A binder for this site on a probable nitronate monooxygenase from Fructilactobacillus has to satisfy several kinds of chemistry at once. Methionine and aromatic side chains offer nonpolar surface, but they lie between a loop rich in serine and aspartate and a helix bearing arginine and lysine. The problem is to cover the greasy parts without leaving polar groups buried and unpaired.

Target sequence (possibly one domain of the protein): MEANKMSKNPITKILGIKYPLIQAPLNWLTDAKFVAAVSNAGGLGTFGPNAGKTSPEQDSMKTLTEEIKRAQQLTDKPFAVNLMVSSSDDFIYPNQVFETALAAGVRTFVLSGFLNTELIKKVKKSGSKLIVREMNSTVSGAKEAEKLGADVIVATGYDEGGVIPTTGFGTFTTVPRIVDAVSIPVIAAGGVTDVRGVRAAFALGAQGVYVGTRLIVTNENRTAQITKEKIVDSGVNDILLVAPNQRSIKNAAADKWAAEFDDGDHETFAATRKAGGVRPAMLDGKINDGVISFDVGIDNIHEIKSVWEVVDEMMADFK

Starting binder, a 64-residue helical miniprotein: SRRERYYAIADEVMKELGLDLDDFSDSEQAQLEALMERLEEKDADDETVRAELRRLILFLMMFW

All structures and effects described here come from computation, not from experiment. Each step makes substitutions in the reference, the best binder so far, and is compared with it.

## Step 1: Q31R

Q31R, in the binder's second helix, is predicted to stabilize the complex. Glutamine only rests against target Y93. Arginine keeps that contact, reaches target M84 with packing and a backbone hydrogen bond, and forms a salt bridge with target D90. A long, positive side chain seems well suited to an aromatic ring beside an acid, although the pose also shifts and binder R54 loses its salt bridge to target E267. This variant becomes the reference.

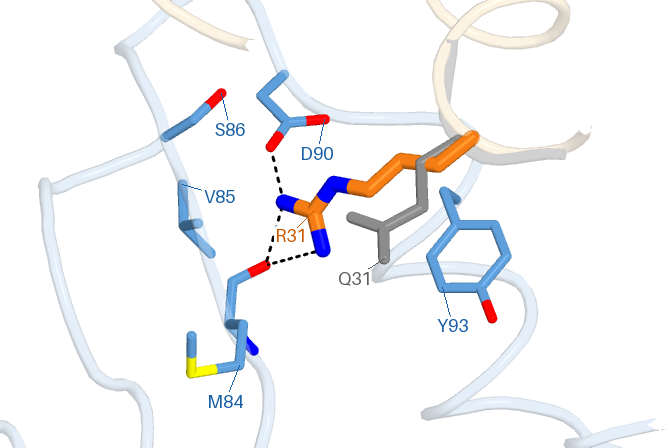
Q31R near target M84, D90 and Y93, with the old binder laid onto the new pose; in all close-ups the old side chain is gray, the new one orange and the target's residues blue. Only one of the repeated predictions is pictured each time, with dashes for its possible hydrogen bonds; the discussion ignores those that don't recur across predictions.

## Step 2: L19M, L56N and M61D

Together, L19M, L56N and M61D are predicted to destabilize the complex severely, leaving no reliable pose. In the reference, binder L19 lies against target A270, L56 grazes target S86 and D90, and M61 packs on target F269. Putting a charge beside that ring could be costly, but the substitutions cannot be judged separately. The reference stands.

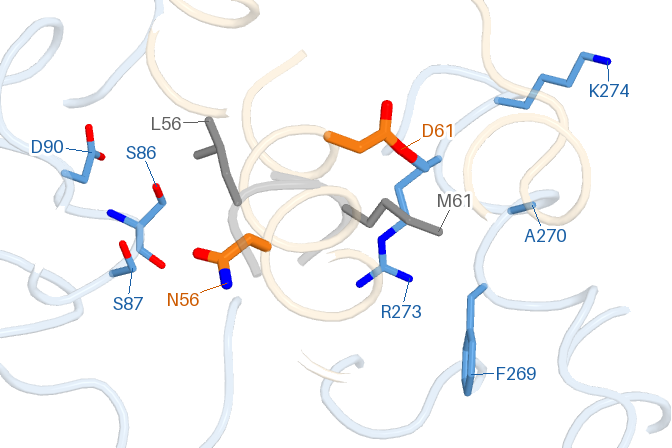
M61D and L56N near target S86, D90, F269 and A270.

## Step 3: E28L and A34L

Pairing E28L with A34L in the second helix brings a large predicted destabilization. No trustworthy pose emerges, so only the old contacts offer clues. Leucine cannot reproduce the salt bridge from binder E28 to target R273, and it may be too bulky where binder A34 meets target I92. Neither substitution is kept.

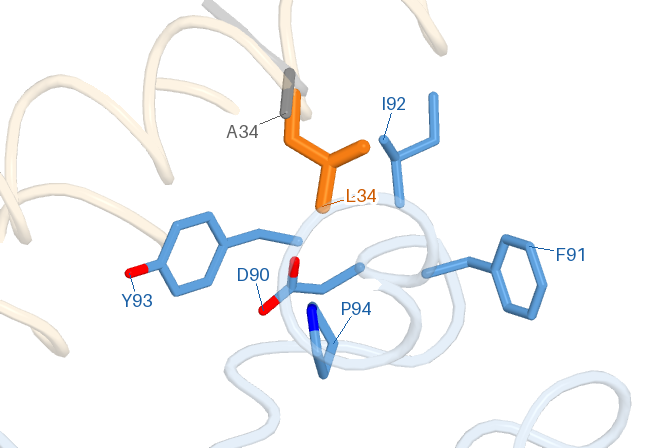
A34L near target I92 and Y93, with the variant laid onto the earlier pose.

## Step 4: L58F

The third-helix substitution L58F is predicted to destabilize the complex. Leucine packs on target F269, whereas phenylalanine meets target P244 instead. Binder D23 also loses its salt bridge to target K274. The larger ring apparently rearranges the interface, and new contacts with target Y93 and D89 do not seem to compensate. L58 stays.

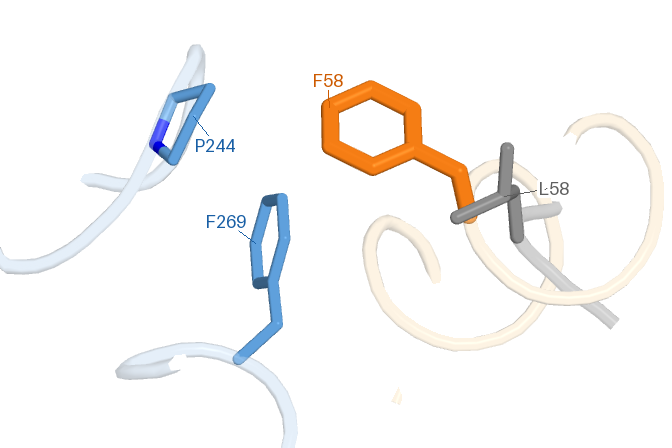
L58F with target P244 and F269.

## Step 5: D23E, F59W and M62F

A sharp drop in predicted stability follows D23E, F59W and M62F, and the binder cannot be placed with confidence. Each looks conservative, yet each alters a working contact. Binder D23 pairs with target K274, M62 touches target V163, and F59 nestles among target residues including M84, F114 and M135. Larger rings may overfill this nonpolar region. The reference is unchanged.

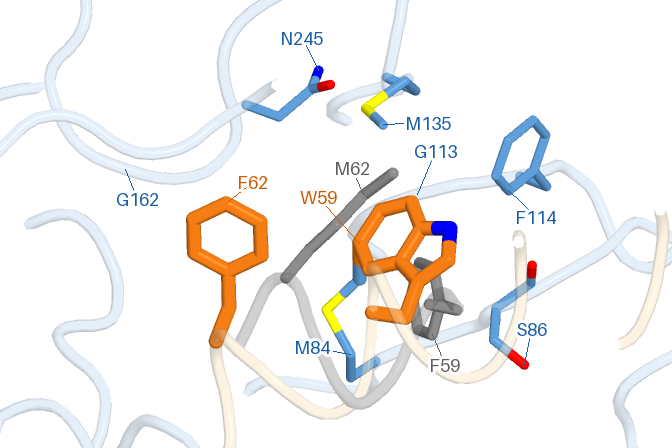
F59W and M62F near target M84, S86, F114 and M135.

## Step 6: R38Y and E47A

R38Y and E47A are predicted to make the complex more stable. In the second helix, arginine packs on target I92 and pairs with target E118, while tyrosine lies against target I92 and D89. Position 47 has no steady target contact in either form. Since binder K42 also loses its salt bridge to target D89, the contacts do not readily explain the gain. Both substitutions are carried forward.

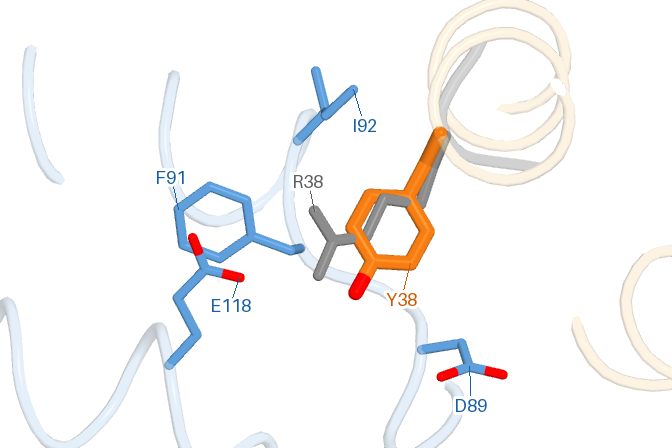
R38Y with target D89, F91, I92 and E118.

## Step 7: R31V and L58S

With R31V and L58S, the complex is predicted to be strongly destabilized, and no dependable pose is found. Valine has neither the reach nor the charge for arginine's bonds to target D90 and the M84 backbone. Binder L58 only brushes target T268 at this stage, but serine could weaken the binder's own helix. Both are discarded.

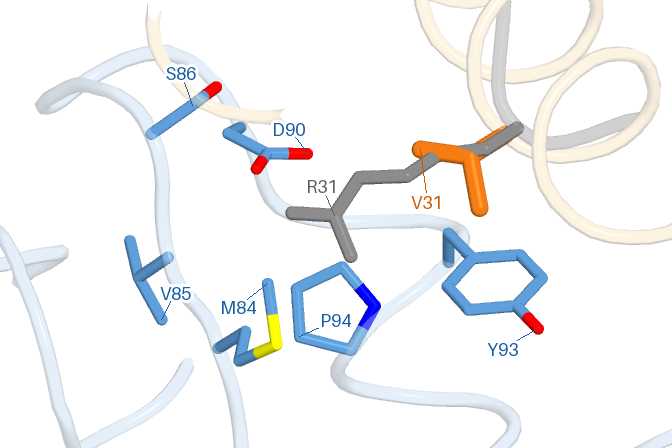
R31V near target M84, D90 and Y93, with the variant laid onto the earlier pose.

## Step 8: A34G and F63E

The prediction for A34G with F63E is a stabilized complex. Glycine gives up most of alanine's contact with target I92 and Y93, while binder L35 and L39 now reach target D89, perhaps because the helix can settle differently. In the binder's tail, phenylalanine packs on target M84 and V163. Glutamate instead hydrogen-bonds to target N27 and lies against target G277 and V278, suggesting that the tail can use polar partners. The pair enters the reference.

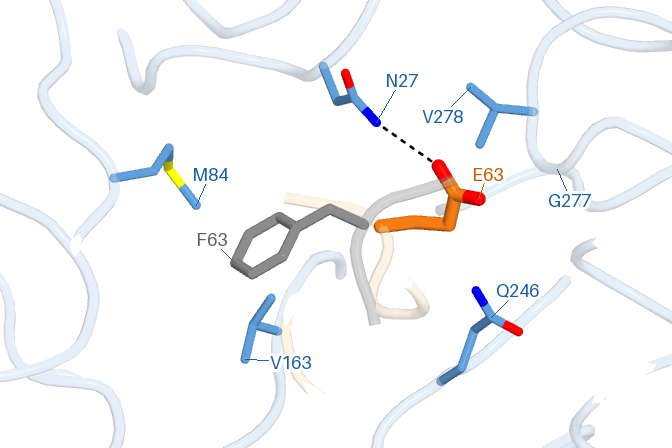
F63E with target N27, M84, V163, G277 and V278.

## Step 9: L19F, A30R and L39P

Combining L19F, A30R and L39P is predicted to destabilize the complex greatly, with no credible pose. In the reference, binder L19 touches target A270, R273 and K274, A30 touches target Y93, and L39 touches target D89. Proline is a plausible culprit because it disrupts a helix's backbone hydrogen bonds, though this step does not isolate it. The set is dropped.

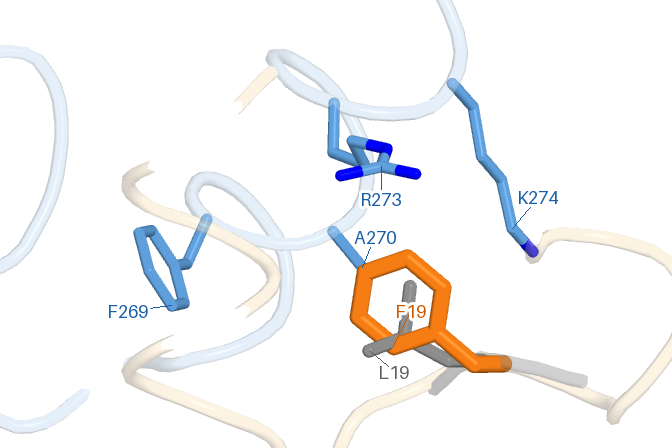
L19F near target A270, R273 and K274.

## Step 10: S25T, S27E and A44R

Predicted stability rises with S25T, S27E and A44R. Threonine keeps serine's contact with target P56. At the start of the second helix, E27 retains the hydrogen bond to target S60 and also reaches its backbone, despite the like charge of target D59 nearby. In the loop after that helix, R44 forms a salt bridge with target D89, where alanine had no steady partner. These polar additions may outweigh the packing lost by binder L19 and Y38, and all three substitutions are kept.

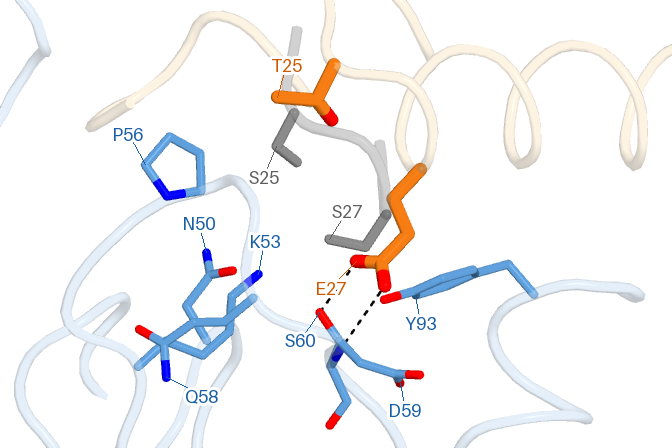
S27E and S25T near target P56, D59 and S60.

## Step 11: T25Y, R31F and W64F

T25Y, R31F and W64F are predicted to leave the complex far less stable. Tyrosine adds contacts with target R273 and R279, both of which binder W64 touches in the reference, while the terminal phenylalanine moves to target Q246 and V291. F31 still packs on target Y93 but loses the bonds to target D90 and M84. That fits the idea that position 31 needs more than packing, although the displaced tail may matter too. The reference holds.

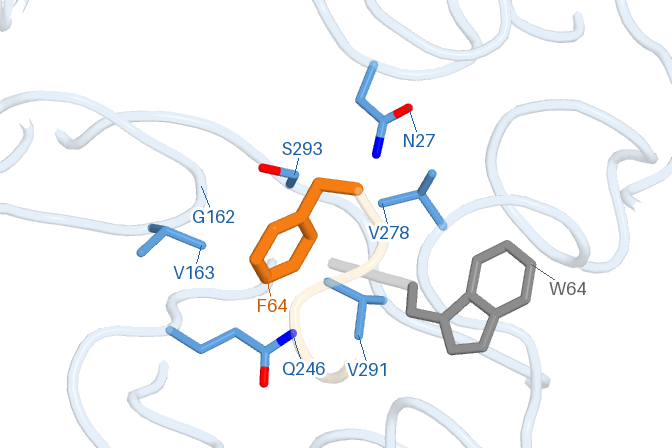
W64F near target Q246 and V291, with the old binder laid onto the new pose.

## Step 12: L35A and L60H

For L35A with L60H, the predicted destabilization is large. Alanine loses leucine's contact with target D89. In the third helix, the backbone of L60 hydrogen-bonds to target R273, whereas H60 merely skims target S86. Histidine has the same backbone groups, so the lost bond suggests a local shift. Both leucines remain.

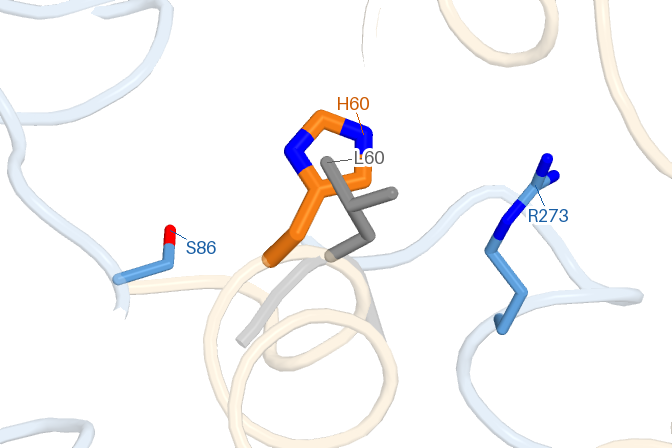
L60H with target S86 and R273.

## Step 13: L19F, V49A and E52S

L19F, V49A and E52S together are predicted to stabilize the complex. In the binder's first loop, leucine here touches only target A270, while phenylalanine extends to target R273 and K274. E52 hydrogen-bonds to target S87 and S88 but brings its charge close to target D89. Serine hydrogen-bonds to D89 instead, which plausibly relieves repulsion. Position 49 makes no steady target contact before or after.

This variant becomes the reference. L19F also appears in step 9, a reminder that a group's outcome is not a verdict on each member.

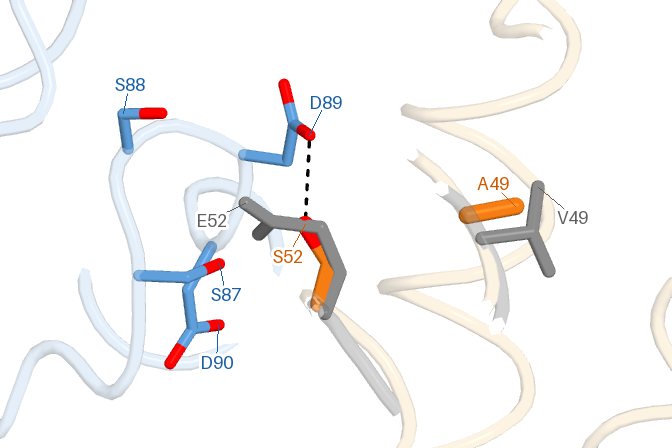
E52S and V49A, with target S87, S88, D89 and D90.

## Step 14: L35S and Y38D

Introducing L35S and Y38D is predicted to destabilize the complex. Serine loses leucine's packing on target D89. Y38 lies against target D89 and F91 and hydrogen-bonds to target E118. Aspartate finds backbone hydrogen bonds at target F91 and I92, but sits near the like charge of target D90. Repulsion and lost packing probably outweigh the new bonds, and neither substitution is adopted.

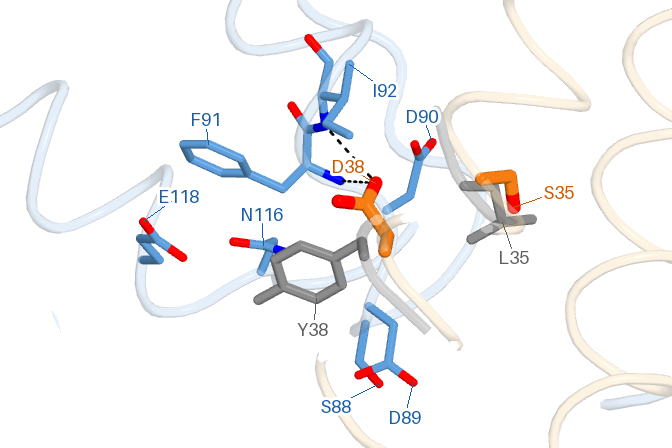
Y38D and L35S near target D89, D90, F91, I92 and E118.

## Step 15: M61L

M61L leaves predicted stability essentially unchanged. Methionine, in the third helix, packs on target F269 and A270. Leucine shifts to target R273, which loses its contacts with binder L60 and E63. The exchange appears roughly even, and M61 is retained.

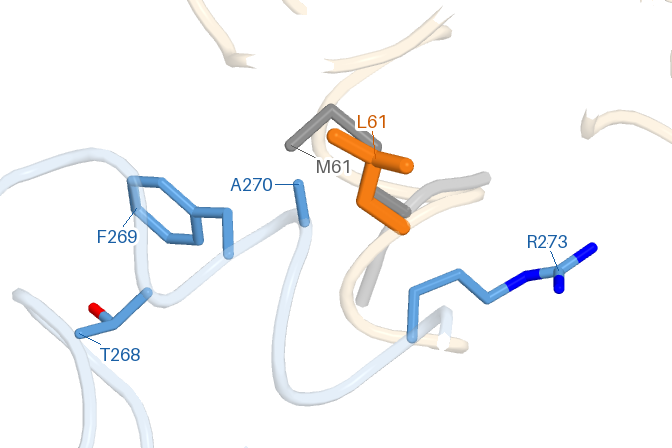
M61L with target F269, A270 and R273.

## What the target asks of a binder

The best design is the reference from step 13, whose complex is confidently modelled and predicted to be far more stable than the starting one.

Final sequence: SRRERYYAIADEVMKELGFDLDDFTDEEQARLEGLMEYLEEKDRDDATARASLRRLILFLMMEW

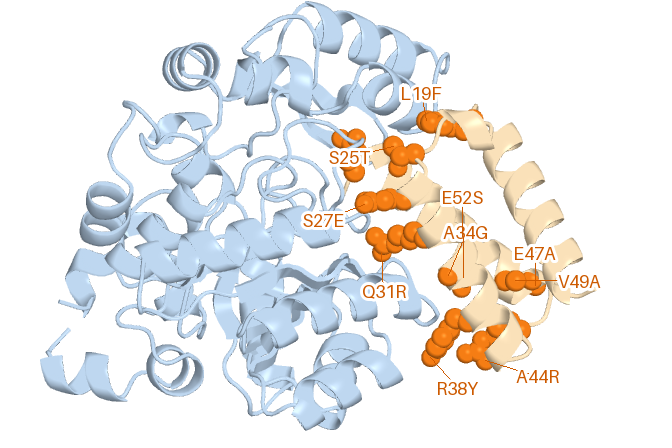
The final complex, with the target pale blue, the binder pale orange and side chains that differ from the start as orange spheres.

The predictions favor a nonpolar center. Binder F59 covers target M84, F114 and M135, while M61 and M62 cover target F269, with leucine also tolerated at 61. Binder W64 joins the patch around target M84 in the final model, though its placement varies between designs.

At the target's acidic loop, they favor positive or neutral partners. Arginine at binder position 31 has the clearest support, because it was introduced alone, and it links target D90, M84 and Y93. Binder R44, S52, L35 and Y38 surround target D89. On the basic side, binder E28 and E63 pair with target R273 and R279, and F19 lies along target R273 and K274. Binder E27 adds hydrogen bonds to target S60.

The predictions disfavor phenylalanine at binder position 58. More tentatively, since the evidence comes from grouped substitutions, they argue against larger rings at 59 and 62, acids close to target D89 and D90, proline in the second helix, and giving up R31 or L35.